User: How can an antibody grip a surface crowded with acidic and basic side chains, which water already solvates well? The target is S-adenosylmethionine decarboxylase from the Patescibacteria group, and the binder is an antibody Fv.

Target sequence: MGQEEEKFGYKGGYGLELIVDLKGCNLSDLSKEKLQRFFVELCDLIKMTRHGEPFYWEDTSDIPHLRGISGFQFIETSNVVCHPLPMLNAVYLNIFSCKSFNTDDALKYCVEFWGAISEVHSVIPRT

Starting binder: VH: QITLKESGPTLVKPTQTLTLTCTVSGFSLISYFVHWIRQPPGKALEWLGVIYSSGRKRYNAAFMSRLTITKDNSKNQVVLTMNNMDPVDTATYYCARQGETSSALDYWGQGTLVTVSS VL: DIQMTQSPSSLSASVGDRVTITCKASQDVDKWLAWYQQKPGKAPKLLIYDATNLETGVPDRFSGSGYGTDFTFTISSLQPEDIATYFCQQTEKYPYTFGQGTKLEIK

Modelled complex:
């Protein structure tokens, strides 16, 4: 009889994206391992199923906008992207989901995990 | 082979501090979360808290003031500390691993009964 | 805290019977519901995660259904080794609360 259905969407559209700029971060311990922990913990907190392991890209240049280890995590038809930049003490994040999630919880977690002093964020409906 | 095993005292007097150690094998604490759960005799399971791969913790608010969970990744040990024990804290205490693809607890230790009495 | 209410609290059935246990959450927990089996003197064993997914190595006579607040656990044909207490657990929001349990006995 009844149909079991996972709820998708956000405010009548496809989904949403949380965009976070973290400033004053402590990135002295940046590693692929730390990024993996970030993705695993964040996805568990916001109840998103990870698809596979993250992809990583390390830039070793001395260019502040580039230098760091970036990570990309597929989740159910969506993704999380994280760009920690040690020369800027900053982390730039995109959390895109086809499901609603608690953006306040996600934001607090990101601030705590990366040790940010301040943040700027936006929540964007994806229609 | 994935195992978890709880060890520590089986008898504690009221007001004393309980320390239990969960020793894990077959997986790494740098990759998995470990939870603590207890079951008072004849009662429902109660979730106590979790320690993440990173070492970050979340506690049940009902126990937060007297509960500490720590770990030593190199020793494969997760430690539960609970202060100010009371007879109502008599229970079987379990540690359990959170699975990779869900928040469910896919492997449990056998549990250890802790009795709190004068 | 999210309360999980199981029914019935105890159940007696014959080998071969279909057994159904329900679990109701006080708040929407989406698909984040697990079922465990606990035999006397043993630790709980995970049977079903995310409401409907059978854990590896668990016989396919066990199944789960439901979404949101109302969940059902079914044993399609009861076997003697299924004597146990069965628990649901929501894993949507901390603290990850458990149902009170259903004690299953064989007639």
């Amino acid at each position: 009889m009844g149909q079991e259905e996972e709820k998708f969407g956000y405010k009548g559209g496809y989904g949403l994206e949380l965009i976070v700029d973290l400033k004053g971060c402590n990135l002295s311990d940046l590693s692929k391992e730390k990024l993996q922990r970030f993705f695993v913990e964040l996805c568990d907190l916001i109840k998103m199923t990870r698809h596979g392991e993250p992809f990583y890209w390390e830039d070793t240049s001395d260019i502040p906008h580039l230098r760091g280890i970036s990570g990309f995590q597929f989740i159910e038809t969506s993704n999380v992207v994280c760009h920690p930049l040690p020369m800027l003490n900053a982390v730039y994040l995109n959390i895109f989901s086809c499901k609603s999630f608690n953006t306040d919880d996600a934001l607090k977690y990101c601030v705590e995990f990366w040790g940010a002093i301040s943040e700027v964020h936006s929540v964007i409906p994806r229609t | 082979q994935i195992t978890l095993k709880e060890s520590g005292p089986t008898l504690v007097k009221p007001t004393q501090t309980l320390t239990l150690t969960c020793t894990v094998s077959g997986f790494s604490l740098i990759s998995y979360f470990v939870h603590w759960i207890r079951q008072p005799p004849g009662k429902a399971l109660e979730w106590l808290g979790v320690i993440y791969s990173s070492g970050r913790k979340r506690y049940n608010a009902a126990f937060m003031s007297r509960l500490t969970i720590t770990k030593d990744n190199s020793k494969n040990q997760v430690v539960l500390t609970m202060n100010n024990m009371d007879p109502v804290d008599t229970a079987t205490y379990y540690c359990a691993r959170q699975g990779e693809t869900s928040s469910a607890l896919d492997y449990w230790g056998q549990g250890t009964l802790v009795t709190v009495s004068s | 805290d999210i309360q999980m209410t199981q029914s019935p609290s105890s159940l007696s059935a014959s080998v071969g019977d279909r057994v159904t246990i329900t679990c109701k959450a006080s708040q929407d927990v989406d698909k984040w519901l697990a079922w465990y089996q606990q035999k006397p003197g043993k630790a709980p064993k995970l049977l079903i995660y995310d409401a409907t997914n059978l854990e590896t190595g668990v016989p396919d006579r066990f199944s789960g259904s439901g979404y949101g607040t109302d969940f059902t656990f079914t044993i399609s044909s009861l076997q003697p080794e299924d004597i146990a207490t069965y628990f649901c657990q929501q894993t949507e929001k901390y603290p990850y609360t458990f149902g009170q349990g259903t004690k299953l006995e064989i007639k």

Reply: It has to replace the water it displaces with suitable polar partners and cover whatever nonpolar surface is available. Every structure here is a computed model, and every binding outcome is a prediction rather than a measurement. Binder residues are labelled heavy or light, and all others belong to the target. Numbering is sequential along each chain, with no antibody scheme.

User: The first trial is light K31->Y. This CDR-L1 lysine lies against target E6 and forms a salt bridge with it. Is the variant predicted to bind more tightly than the start?

Reply: No, predicted binding is far weaker, so the start is kept. The variant has no reliable placement on the target, though losing the charge pair is a plausible cause.

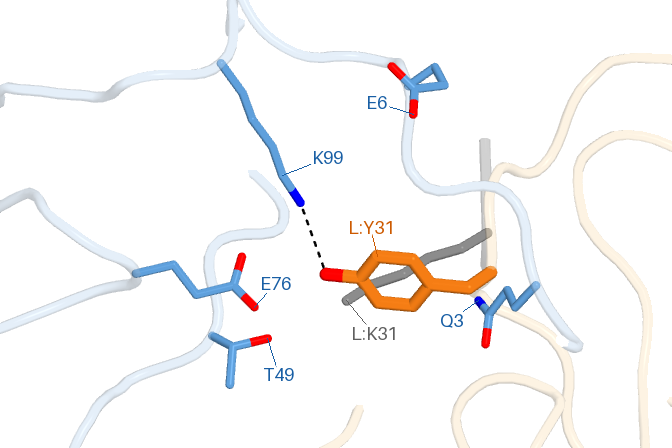
Light K31->Y is shown near target E6, T49 and K99, with the old side chain gray, the new one orange and target residues blue. The close-ups each come from a single predicted structure, whose polar contacts are dashed; the description keeps to bonds found in a majority of the models.

User: Consider heavy S53->M in CDR-H2, where serine touches target R37. Does it raise, lower or preserve predicted binding?

Reply: It raises it greatly in the model, making this the best design so far. Methionine reaches across R37, V40 and E41, and its backbone hydrogen-bonds to E41. Heavy F33 gives up V40 and heavy S54 gives up R37, but the long, flexible side chain probably covers this helix better.

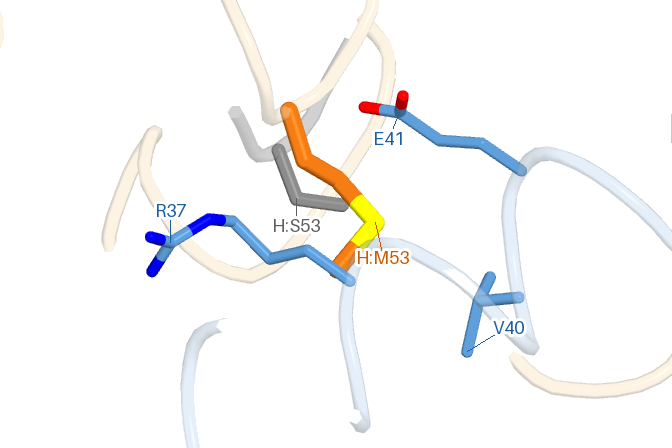
Heavy S53->M is shown with target R37, V40 and E41.

User: With heavy M53 carried forward, is heavy S54->I predicted to strengthen or weaken binding? Serine touches target F113 and hydrogen-bonds to E41 through both backbone and side chain.

Reply: It is predicted to weaken it sharply. Isoleucine keeps the backbone bond and rests against E41 and F113, but has no hydroxyl for the carboxylate. Nonpolar contact seems a poor substitute for that bond.

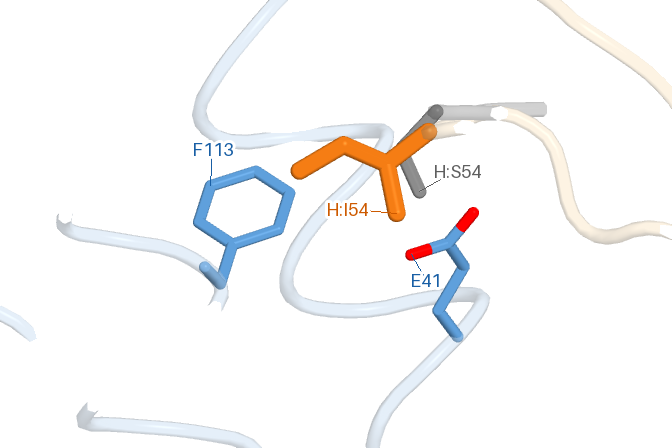
Heavy S54->I is shown with target E41 and F113.

User: Is binding preserved with heavy S54->Y/heavy Q98->R? The serine bonds to target E41, and the CDR-H3 glutamine to D44.

Reply: No, predicted binding is greatly reduced, and no dependable pose emerges. Two bulkier residues may disrupt closely fitted hydrogen bonds, but their effects cannot be separated.

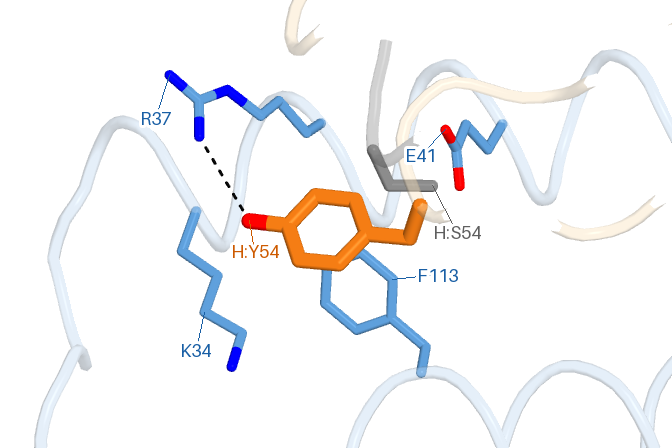
Heavy S54->Y is shown with target R37, E41 and F113.

User: Heavy S54->A/light D30->I changes the same serine and an aspartate paired with target K99. Does it bind more tightly than the best design so far?

Reply: No, it is expected to bind far more weakly. Its placement is uncertain. A hydroxyl and a charge disappear together, and either loss could matter.

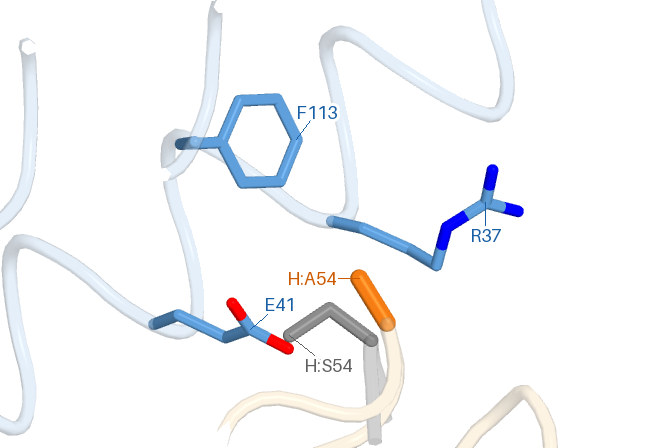
Heavy S54->A is shown with target R37, E41 and F113.

User: Consider heavy F33->H/light E92->D. The CDR-H1 phenylalanine lies against target E41 and D44, while the CDR-L3 glutamate only grazes K47. Does binding rise, fall or hold?

Reply: Predicted binding falls steeply. Histidine keeps E41 but loses D44, and the aspartate stays marginal. Heavy R56 also trades its contact with Y109 for a bond to the F113 backbone. The smaller, more polar ring may cover the helix less well, though this trial does not isolate it.

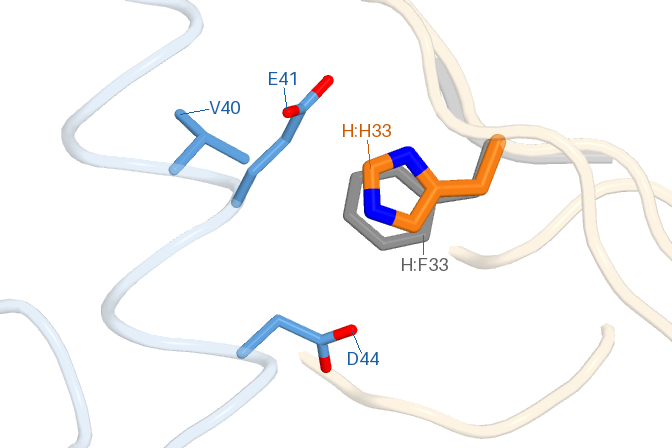
Heavy F33->H is shown with target V40, E41 and D44.

User: Is heavy S103->N/light W32->Y predicted to strengthen or weaken binding? The CDR-H3 serine hydrogen-bonds to target D44 and K47, and the CDR-L1 tryptophan rests against K47.

Reply: It is predicted to weaken it greatly. Asparagine bonds only to D44, while tyrosine still touches K47 and bonds to its backbone. Among other shifts, light D30 loses K99 and light K31 loses a bond to T49. The original pair probably fits around K47 better.

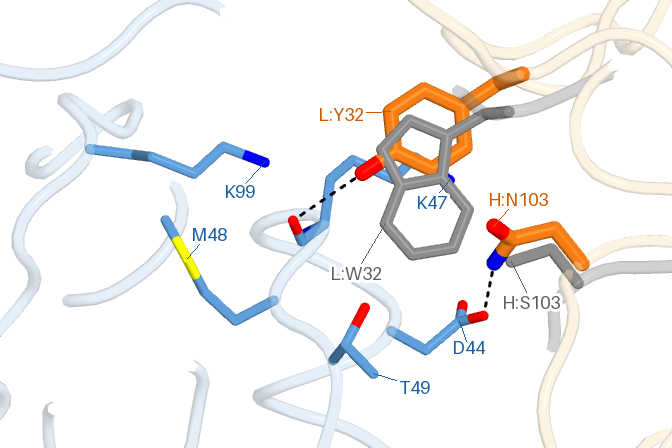
Heavy S103->N/light W32->Y is shown with target D44, K47, T49 and K99.

User: Does heavy Y52->P/heavy S54->T preserve binding? Both original residues meet target E41, the tyrosine by packing and the serine by hydrogen bonds.

Reply: No, computed binding is much reduced, with no trustworthy pose. Threonine retains a hydroxyl, but its branching or proline's constrained backbone could distort CDR-H2.

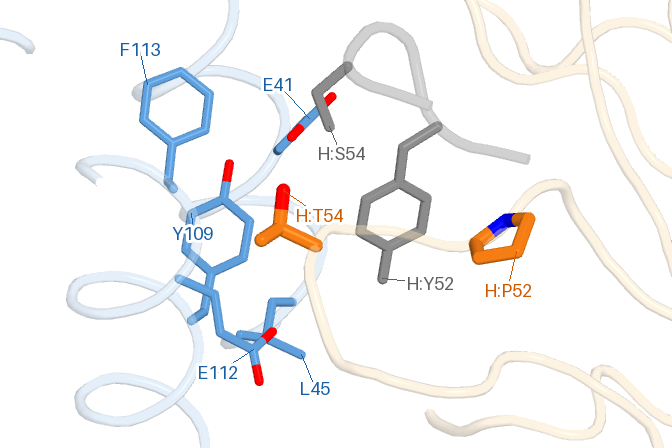
Heavy Y52->P/heavy S54->T is laid onto the earlier design's pose near target E41, Y109 and F113.

User: At those same two contacts with E41, does heavy Y52->R/heavy S54->A give tighter binding?

Reply: No, modelled binding is far weaker. Arginine touches E41 without forming a salt bridge, and alanine keeps only the backbone bond. A nearby positive charge apparently does not make up for the missing ring and serine hydroxyl.

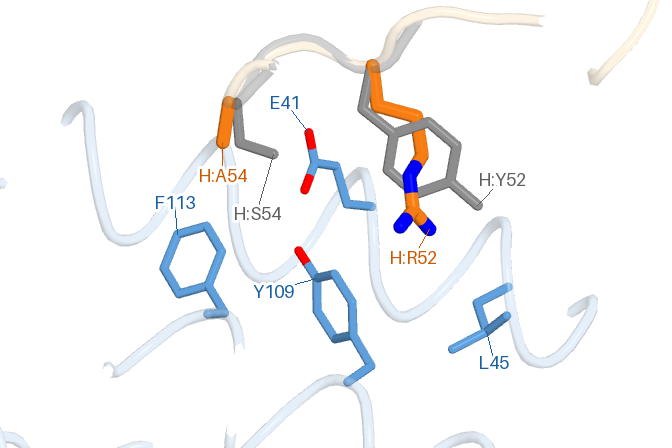
Heavy Y52->R/heavy S54->A is shown with target E41, L45, Y109 and F113.

User: Consider heavy Y52->W/heavy T101->D. The tyrosine touches target E41, and the CDR-H3 threonine has no consistent partner. What happens to binding?

Reply: Predicted binding rises, and both mutations join the best design so far. Tryptophan spans E41, L45 and Y109, while aspartate forms a salt bridge with R50. Broader packing, the new charge pair or both may outweigh the approach of heavy E100 to the like-charged target E53.

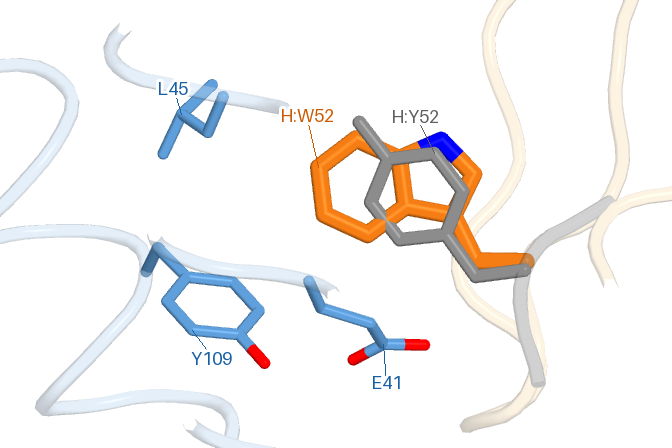
Heavy Y52->W is shown with target E41, L45 and Y109.

User: On that background, is heavy R56->I predicted to strengthen or weaken binding? This CDR-H2 arginine touches target Y109 and forms a salt bridge with E112.

Reply: Neither; predicted binding stays about the same, and arginine is kept. Isoleucine contacts both residues, suggesting that the salt bridge adds little or that packing can replace it.

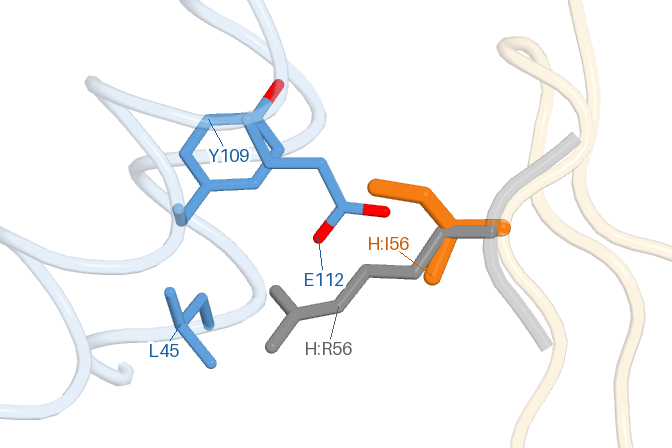
Heavy R56->I is shown with target L45, Y109 and E112.

User: Is binding preserved with heavy I30->T/heavy R56->I? Besides that arginine, it changes a CDR-H1 isoleucine that just brushes target R37.

Reply: Yes, predicted binding is essentially preserved, though neither mutation is adopted. Threonine remains peripheral, and heavy I56 again meets Y109 and E112. Light D30 comes near the like-charged E6 at no evident net cost.

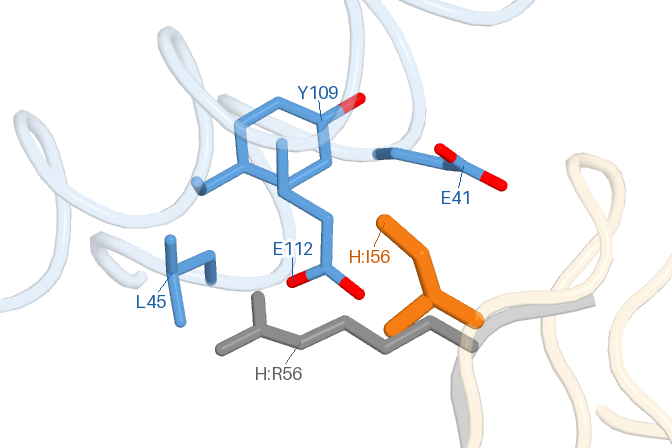
Heavy R56->I is shown with target E41, L45, Y109 and E112.

User: Does heavy W52->H/heavy S54->R bind more tightly than the best design so far? The tryptophan covers target E41, L45 and Y109, and the serine meets E41 and F113.

Reply: No, predicted binding is far weaker, and the model settles on no clear pose. Shrinking the ring may sacrifice packing, while arginine may crowd the serine's space.

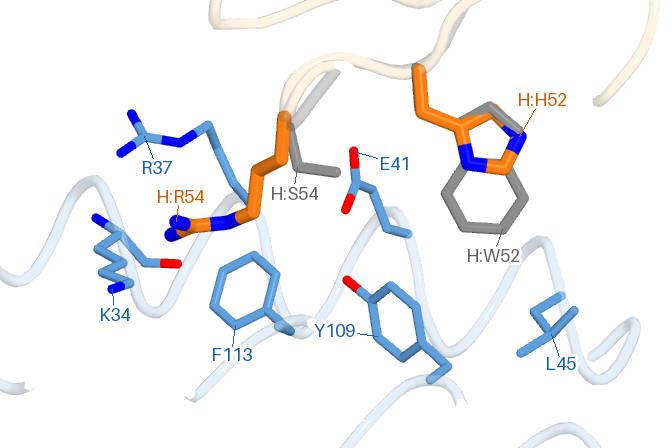
Heavy W52->H/heavy S54->R is laid onto the earlier design's pose near target E41, L45, Y109 and F113.

User: Consider heavy I30->T alone, at that glancing contact with target R37. Does it raise, lower or preserve binding?

Reply: It is predicted to preserve it, and isoleucine stays. Threonine also scarcely reaches R37, which probably explains the tolerance.

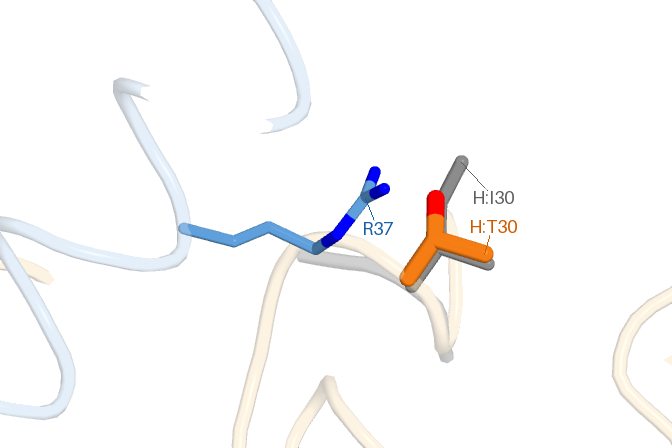
Heavy I30->T is shown with target R37.

User: Is heavy W52->Y/heavy M53->L expected to strengthen or weaken binding? Tryptophan contacts target E41, L45 and Y109, and methionine contacts R37, V40 and E41.

Reply: It is expected to weaken it. Tyrosine reaches only E41, while leucine keeps R37, V40 and the backbone bond but no longer packs against E41. Heavy F33 regains V40, and heavy S54 loses F113. Reduced coverage is the likely cost, from either mutation or both.

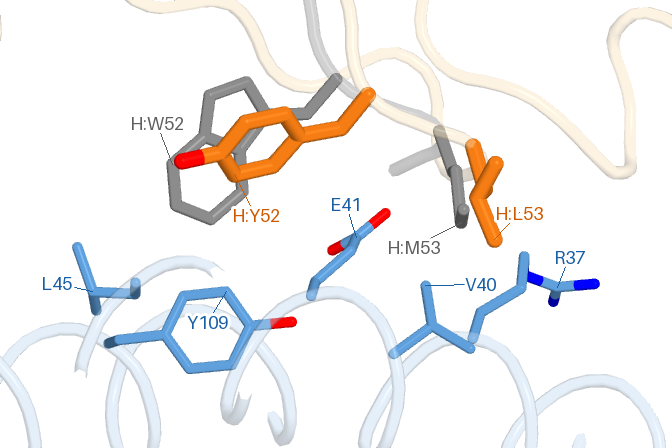
Heavy W52->Y/heavy M53->L is shown with target R37, V40, E41, L45 and Y109.

User: Is binding preserved when heavy W52->R alone replaces the ring over target E41, L45 and Y109?

Reply: No, predicted binding drops sharply. Arginine retains only E41, while heavy S54 loses F113 and heavy R56 loses Y109. Despite the nearby acid, this patch seems to prefer a broad aromatic surface to a positive charge.

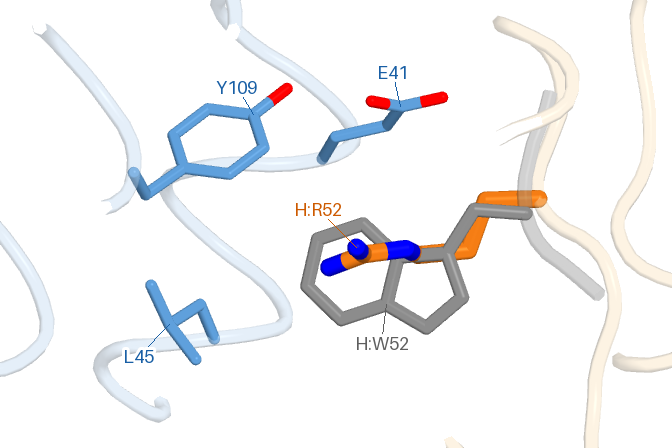
Heavy W52->R is shown with target E41, L45 and Y109.

User: Does heavy F33->K/heavy S54->R bind more tightly? The phenylalanine rests on target E41 and D44, and the serine bonds to E41.

Reply: No, computed binding is far weaker. Without a reliable pose, contacts cannot explain the result, but simply facing these acids with positive charges appears insufficient.

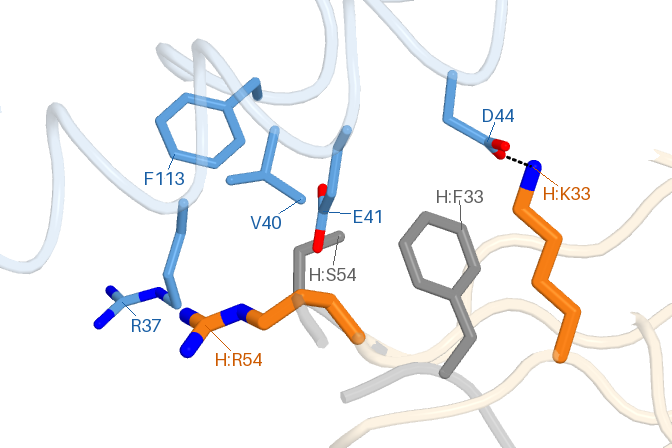
Heavy F33->K/heavy S54->R is shown with target R37, E41, D44 and F113.

User: Which design ranks best overall?

Reply: The one carrying heavy Y52->W/heavy S53->M/heavy T101->D. It is predicted to bind far better than the start, with a confidently modelled interface.

Its sequence: VH: QITLKESGPTLVKPTQTLTLTCTVSGFSLISYFVHWIRQPPGKALEWLGVIWMSGRKRYNAAFMSRLTITKDNSKNQVVLTMNNMDPVDTATYYCARQGEDSSALDYWGQGTLVTVSS VL: DIQMTQSPSSLSASVGDRVTITCKASQDVDKWLAWYQQKPGKAPKLLIYDATNLETGVPDRFSGSGYGTDFTFTISSLQPEDIATYFCQQTEKYPYTFGQGTKLEIK

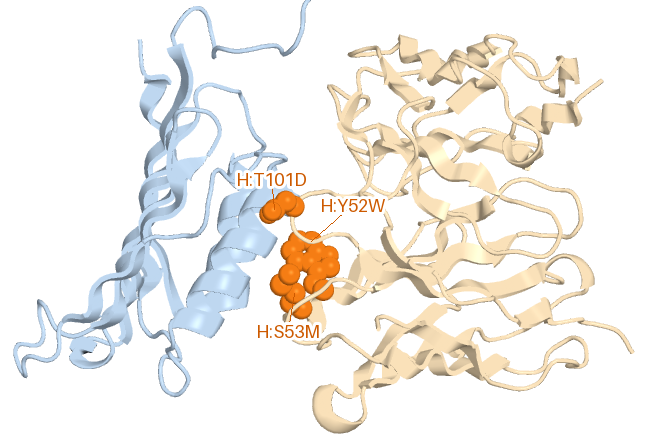
The final complex is shown with the target pale blue, the binder pale orange and side chains that differ from the start as orange spheres.

User: What does this target want from a binder?

Reply: The predictions favor broad packing around small, well-placed polar groups. CDR-H2 does best with tryptophan at heavy 52 reaching target L45 and Y109, methionine at heavy 53 across R37, V40 and E41, and serine at heavy 54 bonding to E41. Every variant replacing that serine fares far worse, although only isoleucine is tried alone.

Around target D44 and K47, the favored design keeps aromatic rings at heavy F33 and light W32, with hydrogen bonds from heavy Q98, heavy S103, light Y96 and the backbone of light T91. Aspartates at heavy 101 and light 30 pair with R50 and K99. Support for these comes from paired mutations or modelled contacts alone. Lysine is preferred to tyrosine at light 31, and it bonds to T49 in the final model.

Heavy 30 tolerates threonine and heavy 56 tolerates isoleucine. The predictions argue against shrinking the packing residues, disturbing the hydrogen bonds to E41, D44 and K47, or adding arginine or lysine merely because a target acid lies nearby.